# Tuning a minibinder, one step at a time

The target is a winged helix DNA-binding domain-containing protein from Actinomycetes.

Target sequence: MSLGAAMGRLDDVVHSPVRFTIMAALSTVDDATYQVLKQELGISYALLSKHAAILEDHGYLKAHKSFLVKKPQTVFTLTPRGRKAFTRHVQALDEIRRGL

Starting binder sequence: DNEKEEKSKRLIKIFEKLAKKASGELKEDFIVLVDLLRNFKAGPEDVLEMYEDLKEEYPEEFAKELGQ

All structures here, and all verdicts on whether binding improves, weakens or holds, are computed rather than measured.

## 1. Glu28Val

Glu28, on the binder's second helix, only grazes target Ala46. What happens when valine takes its place?

The variant ranks far lower than the starting design, which remains the current lead. No reliable bound arrangement emerges. So faint a contact cannot explain the drop, though valine's poor fit to helices may contribute.

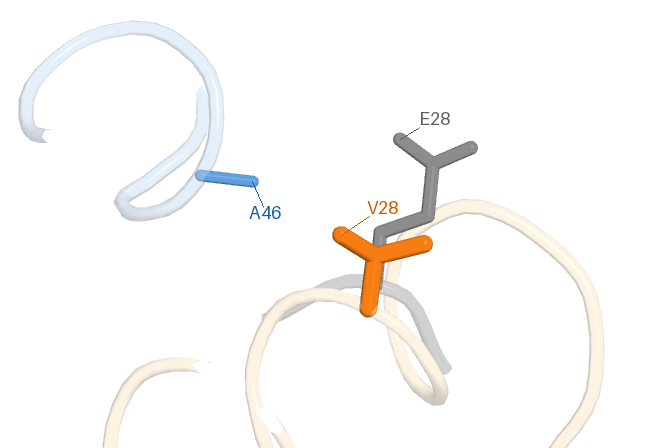
Glu28Val beside target Ala46, with the old side chain in gray, the new one in orange and the target in blue. Throughout, dashed lines are the polar contacts of just the one model drawn; the discussion ignores those that don't recur across predictions.

## 2. Leu36Tyr/Glu45Tyr

Binder Leu36, on helix 2, rests against target Tyr34, while Glu45, on helix 3, brushes target Lys71. How do two tyrosines fare here?

They come out behind in the prediction, with no dependable model of the complex. A ring may be too bulky for the leucine's space, but neither substitution is tested alone.

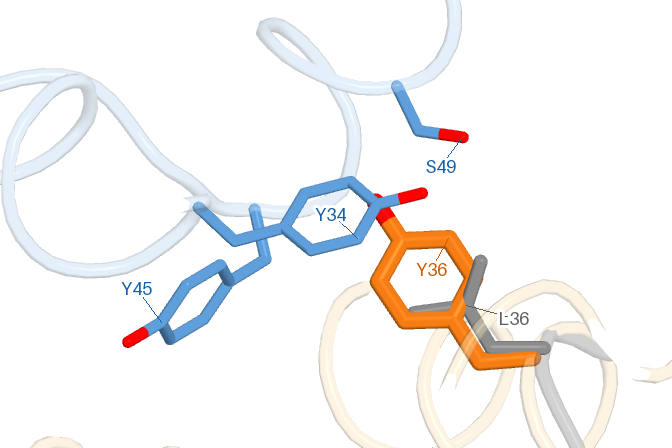
Leu36Tyr with target Tyr34, Tyr45 and Ser49.

## 3. Met50Ile

Met50, on binder helix 3, nestles against target Tyr34, Gln35 and Tyr45. Can isoleucine, also hydrophobic, do the same job?

The predicted effect is negative, and the binder's placement becomes uncertain. Methionine's flexible, unbranched chain probably adapts to the two rings in a way that isoleucine cannot.

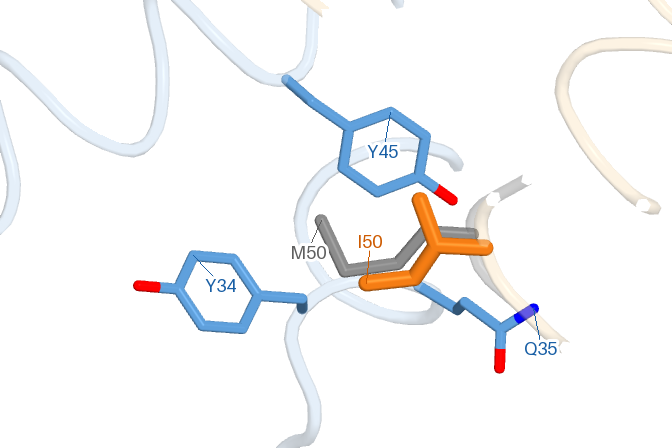
Met50Ile among target Tyr34, Gln35 and Tyr45.

## 4. Leu36Ser/Met50Ile

Binder Leu36 and Met50 both touch target Tyr34. What if a small, polar serine at 36 accompanies the isoleucine at 50?

This pair ranks far lower than the current lead and yields no trustworthy pose. The drop exceeds that of Met50Ile alone, suggesting that leucine's hydrophobic contact matters in its own right.

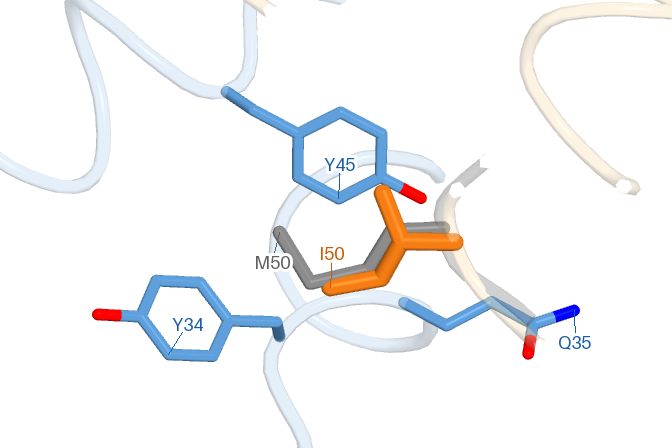
The Met50Ile half of the pair, with target Tyr34, Gln35 and Tyr45.

## 5. Asp29Trp/Leu54Glu

Asp29, on binder helix 2, lies against target Ser44 and Tyr45 and hydrogen-bonds to the backbone of Tyr45 and Ala46. Leu54, on binder helix 3, touches the same tyrosine. What comes of making the first aromatic and the second acidic?

The design comes out behind in the prediction, without a settled pose. Tryptophan cannot accept hydrogen bonds as aspartate does, and glutamate brings charge to a hydrophobic contact, so either could be responsible.

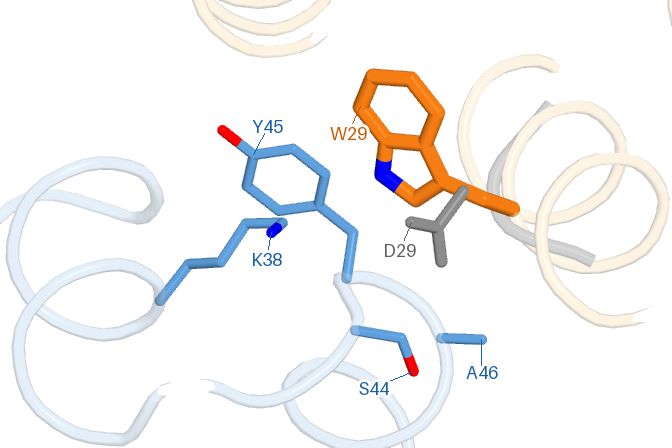
Asp29Trp laid onto the earlier design's pose, with target Lys38, Ser44, Tyr45 and Ala46.

## 6. Met50Gln

Glutamine is unbranched and close to methionine in size. Can it stand in for binder Met50 against target Tyr34, Gln35 and Tyr45?

The predicted effect is strongly negative, and the complex cannot be modelled with confidence. A polar amide is probably costly to bury beside the tyrosines. Together with step 3, this suggests that the site needs both a suitable shape and a nonpolar surface.

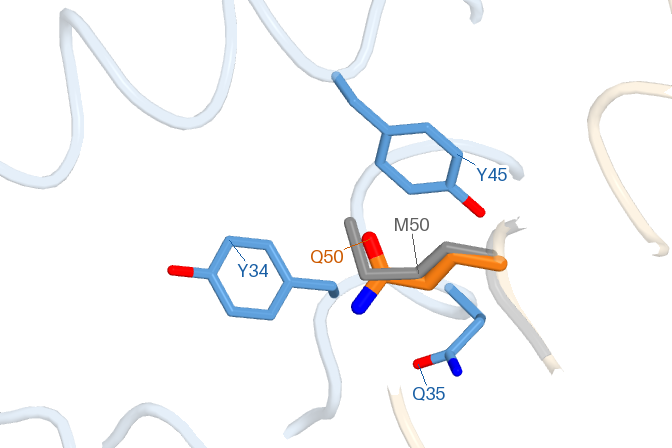
Met50Gln superimposed on the earlier design's pose, with target Tyr34, Gln35 and Tyr45.

## 7. Glu57Arg

Glu57, on binder helix 3, forms a salt bridge with target Lys38. What does reversing its charge do?

The variant ranks higher and becomes the current lead. Arg57 lies against target Lys38 despite their like charges. Elsewhere, binder Val32 gains contact with target Ser49, and binder Phe40 with target Ala63 and His64. These gains may offset the lost salt bridge, but the local chemistry does not explain the result.

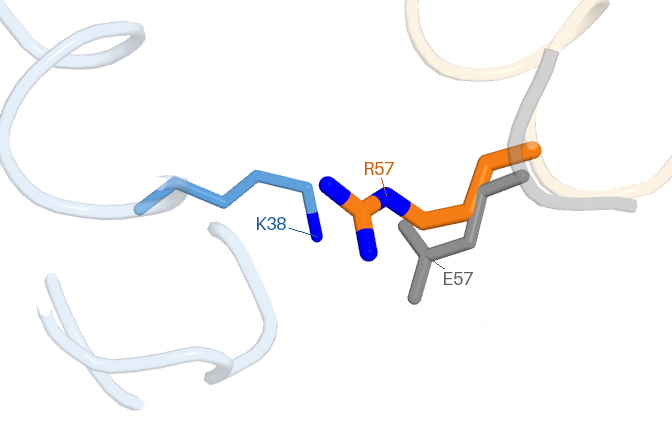
Glu57Arg next to target Lys38.

## 8. Phe40Asp/Lys41Ile

In the binder loop between helices 2 and 3, Phe40 touches target Ala63, His64, Lys65 and Thr74, and its neighbour Lys41 makes a backbone hydrogen bond to target Lys65. How do aspartate and isoleucine compare?

They come out behind in the prediction. Asp40 makes a salt bridge and a backbone hydrogen bond with target Lys65, and the Ile41 backbone bonds to target Thr74, while binder Asp46 loses a bond to that threonine. The new polar contacts may not repay the lost aromatic packing.

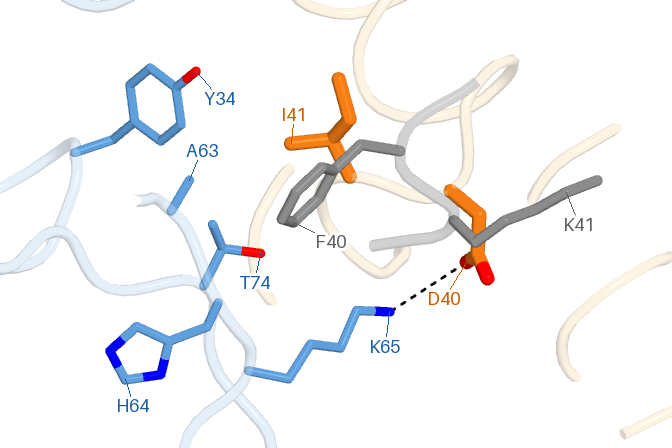
Phe40Asp/Lys41Ile with target Tyr34, Ala63, His64, Lys65 and Thr74.

## 9. Ile31Glu/Asp46Glu

Ile31, on binder helix 2, has no lasting contact with the target. Asp46, on helix 3, meets a target strand, touching Gln73 and hydrogen-bonding to the backbone and side chain of Thr74. What if both become glutamate?

The predicted effect is positive, and both substitutions enter the current lead. Glu46 keeps those bonds and adds a salt bridge to target Lys65, while Glu31 makes no steady contact. Binder Glu49 gains a bond to target Gln73, though binder Phe40 loses much of its packing. The longer reach at 46 plausibly helps, but a polar residue at 31 may too.

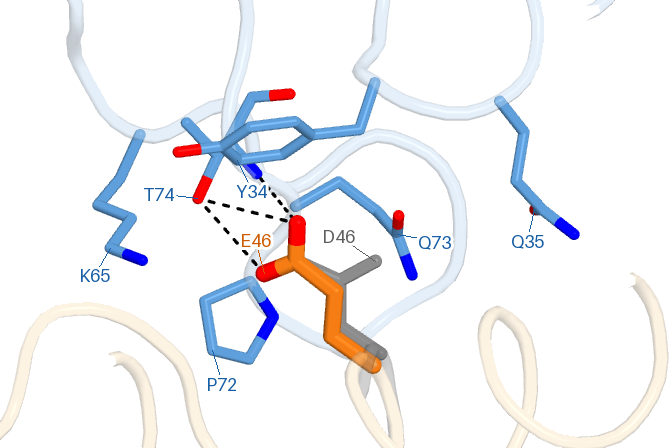
Asp46Glu with target Tyr34, Gln35, Lys65, Pro72, Gln73 and Thr74.

## 10. Ala42Leu/Leu54Trp

Ala42, in the binder loop, scarcely reaches target Lys65 and Thr74, and binder Leu54 leans on target Tyr45. What do larger hydrophobic side chains bring?

The variant ranks lower. Leu42 now meets target Tyr34 and Thr74, and Trp54 stays on target Tyr45, but that tyrosine loses its contact with binder Val32 and its hydrogen bond with binder Asp53. The added bulk may disturb the fit around the ring.

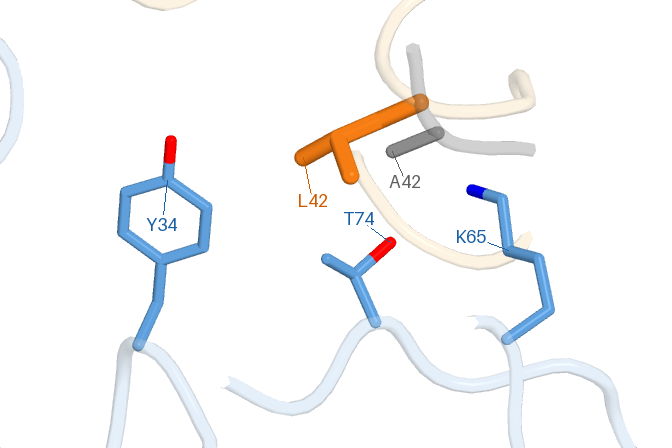
Ala42Leu near target Tyr34, Lys65 and Thr74.

## 11. Leu36Ala/Arg57Lys

Binder Leu36 sits against target Tyr34, and binder Arg57 against target Lys38. Does making both smaller matter?

The design comes out far behind in the prediction. Ala36 has no steady partner, and Lys57 keeps a positive charge near target Lys38 without arginine's packing. Either loss could count, and the result agrees with the other steps that replace Leu36.

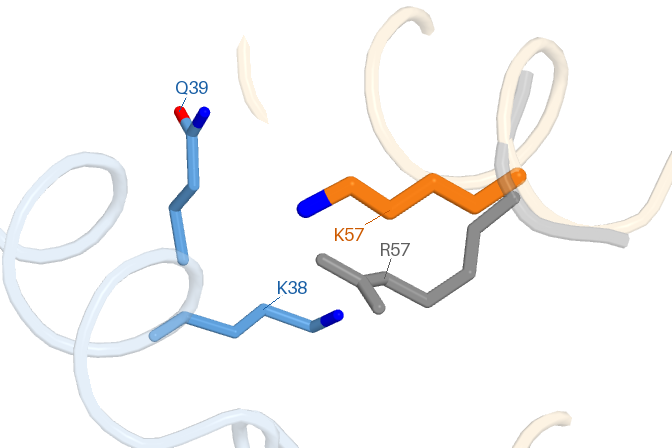
Arg57Lys with target Lys38 and Gln39.

## 12. Asp29Phe/Glu49Asp

Binder Asp29 bonds to the target backbone at Tyr45 and Ala46. Glu49, on binder helix 3, has a salt bridge to target Lys71 and hydrogen bonds to target Gln35 and Gln73. How do a ring and a shorter acid perform?

The predicted effect is strongly negative, leaving no credible pose to inspect. Phenylalanine's side chain cannot make aspartate's hydrogen bonds, which is a likely cost, although the shorter reach at 49 may add to it.

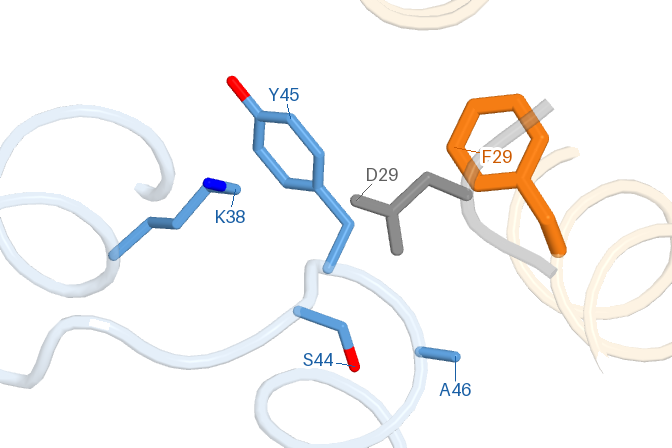
Asp29Phe with target Lys38, Ser44, Tyr45 and Ala46.

## 13. Asp29Glu/Glu49Gly

At the same two binder positions, what if 29 stays acidic while 49 gives up the side chain that reaches target Lys71 and Gln73?

The ranking is essentially unchanged, and the current lead stays. Glu29 reproduces the bonds to the backbone of target Tyr45 and Ala46, while Gly49 just skims target Gln35. Unless opposing effects cancel, either acid serves at 29 and the salt bridge from 49 is dispensable.

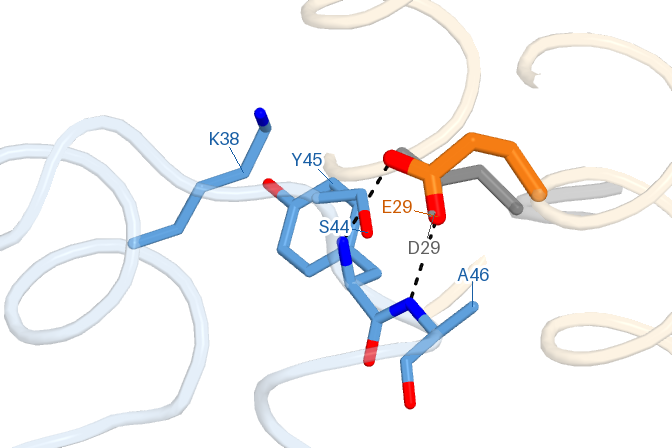
Asp29Glu with target Lys38, Ser44, Tyr45 and Ala46.

## 14. Glu49Ser/Arg57Glu

Binder Glu49 still pairs with target Lys71, and binder Arg57 lies beside target Lys38. What follows from a serine at 49 and a return to glutamate at 57?

This variant comes out ahead in the prediction and becomes the current lead. Binder Ser49 hydrogen-bonds to target Gln35 through both backbone and side chain, and Glu57 restores the salt bridge to target Lys38. Binder Glu46 loses its links to target Lys65 and the Thr74 side chain. Since arginine ranks above glutamate in step 7, the restored bridge cannot simply be given the credit.

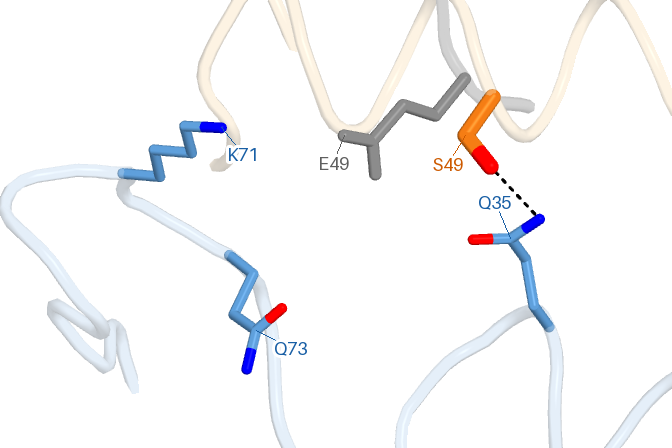
Glu49Ser with target Gln35, Lys71 and Gln73.

## 15. Glu45Asp/Glu46Gln

Binder Glu45 rests on target Lys71, while binder Glu46 touches target Gln73 and bonds to the Thr74 backbone. What is the effect of shortening one and neutralizing the other?

The pair ranks lower. Gln46 keeps the backbone bond, but Asp45 hardly reaches target Lys71, and binder Ser49 loses its backbone bond to target Gln35. Reduced reach, reduced charge or both may be the cause.

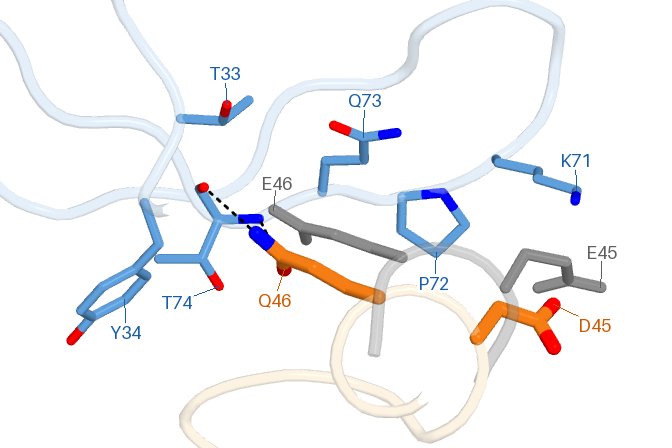
Glu45Asp/Glu46Gln with target Thr33, Tyr34, Lys71, Pro72, Gln73 and Thr74.

## 16. Val32Ala/Met50Arg

Val32, on binder helix 2, contacts target Tyr45 and Ala46, and binder Met50 spans target Tyr34, Gln35 and Tyr45. Can alanine and arginine fill these roles?

The predicted effect is strongly negative, with no reliable docking. Alanine offers less hydrophobic surface, and arginine probably forces charge into a site that already disfavors glutamine.

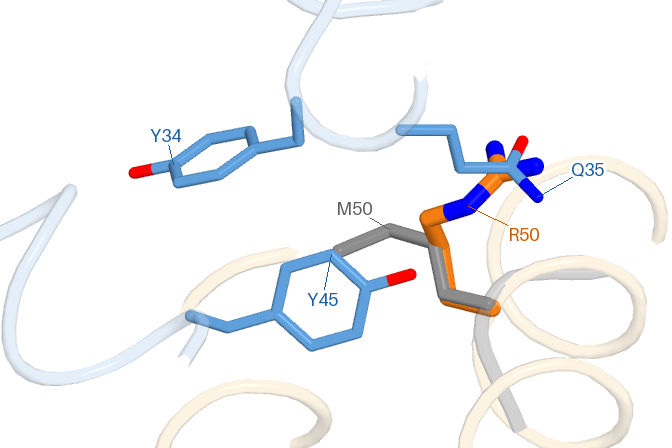
Met50Arg laid onto the earlier design's pose, with target Tyr34, Gln35 and Tyr45.

## 17. Glu46Tyr/Leu54Gln

Binder Glu46 meets the target strand at Gln73 and Thr74, and binder Leu54 touches target Tyr45. Where do tyrosine and glutamine leave the design?

It comes out far behind in the prediction, its placement unresolved. The ring may not suit the hydrogen bond to the strand, and glutamine may weaken the nonpolar contact, but the two effects cannot be separated.

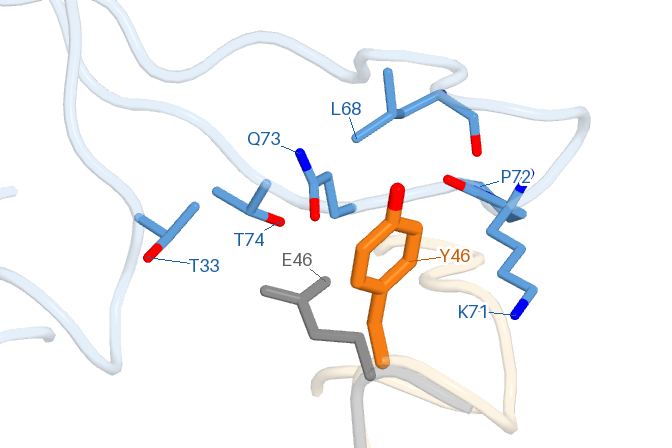
Glu46Tyr superimposed on the earlier design's pose, with target Thr33, Leu68, Lys71, Pro72, Gln73 and Thr74.

## 18. Glu46Leu/Ser49His

Binder Glu46 and Ser49 hydrogen-bond to target Thr74 and Gln35, respectively. How does the interface respond to leucine and histidine?

The variant ranks far lower, and no convincing complex is found. Leucine's side chain cannot bond to the target backbone, and histidine may fit poorly beside target Gln35.

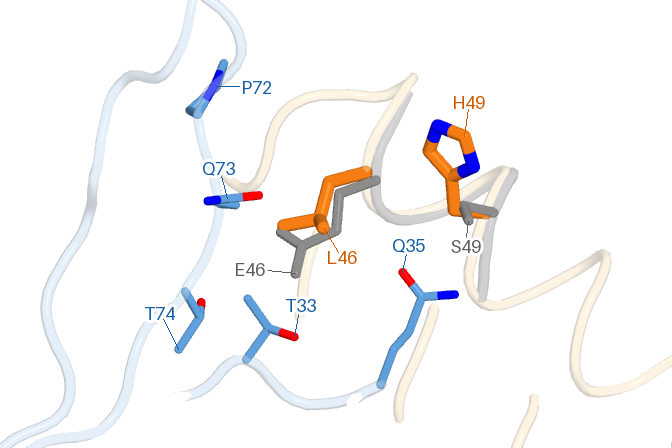
Glu46Leu/Ser49His with target Thr33, Gln35, Pro72, Gln73 and Thr74.

## 19. Lys41Gln/Asp53Leu

The backbone of binder Lys41 now bonds to target Thr74, and Asp53, on binder helix 3, bonds to target Gln35 and Tyr45. What changes with glutamine and leucine?

The prediction is about level, so neither is carried forward. Gln41 keeps the backbone bond, which needs no particular side chain. Leu53 settles against target Gln35, Lys38 and Gln39, and binder Asp29 gains a salt bridge to that lysine, perhaps compensating for the lost hydrogen bonds.

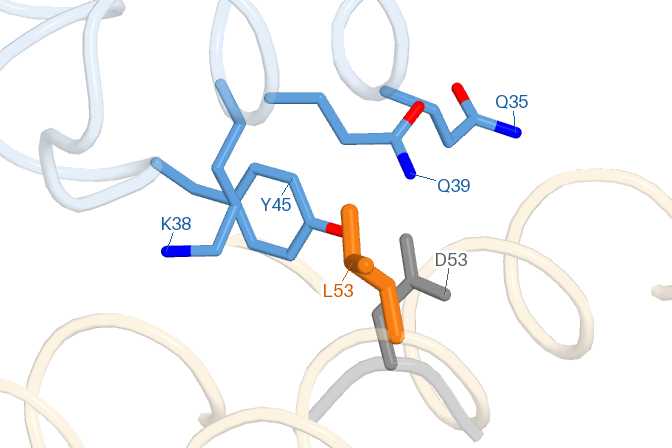
Asp53Leu with target Gln35, Lys38, Gln39 and Tyr45.

## What the predictions favor

The best design is the one from step 14. It carries Ile31Glu/Asp46Glu/Glu49Ser, ranks far higher than the start and has a confidently predicted interface.

Final binder sequence: DNEKEEKSKRLIKIFEKLAKKASGELKEDFEVLVDLLRNFKAGPEEVLSMYEDLKEEYPEEFAKELGQ

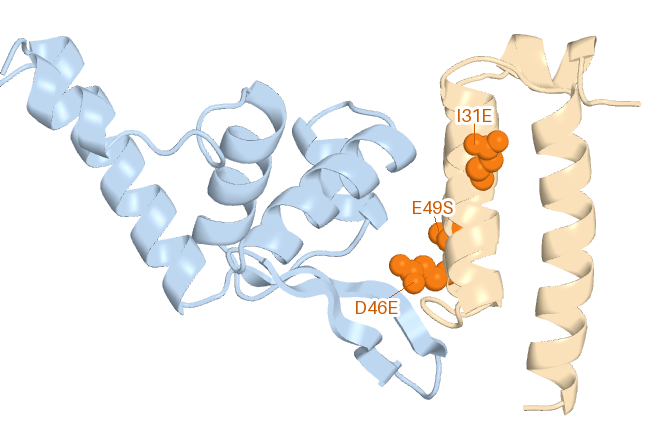
The final complex, with the target in pale blue, the binder in pale orange and the side chains that differ from the start as orange spheres.

The predictions favor a hydrophobic patch of binder Val32, Leu36, Met50 and Leu54 over target Tyr34 and Tyr45. The evidence is most direct for methionine at 50, since the others change only in pairs.

Around this patch, they favor hydrogen bonds to the target backbone: an acid at binder position 29 for target Tyr45 and Ala46, and glutamate at 46 for target Thr74. The best design also sets binder Ser49 against target Gln35, Glu45 against target Lys71 and Glu57 against target Lys38, although the preferred charge at 57 is unsettled. Binder positions 41 and 53 appear more tolerant.

On the binder, the predictions argue against branched, polar or charged replacements for Met50, aromatic residues at 29, tyrosine or leucine at 46, and valine at 28. They also favor keeping leucine at 36 and 54, because every variant that replaces either one ranks lower.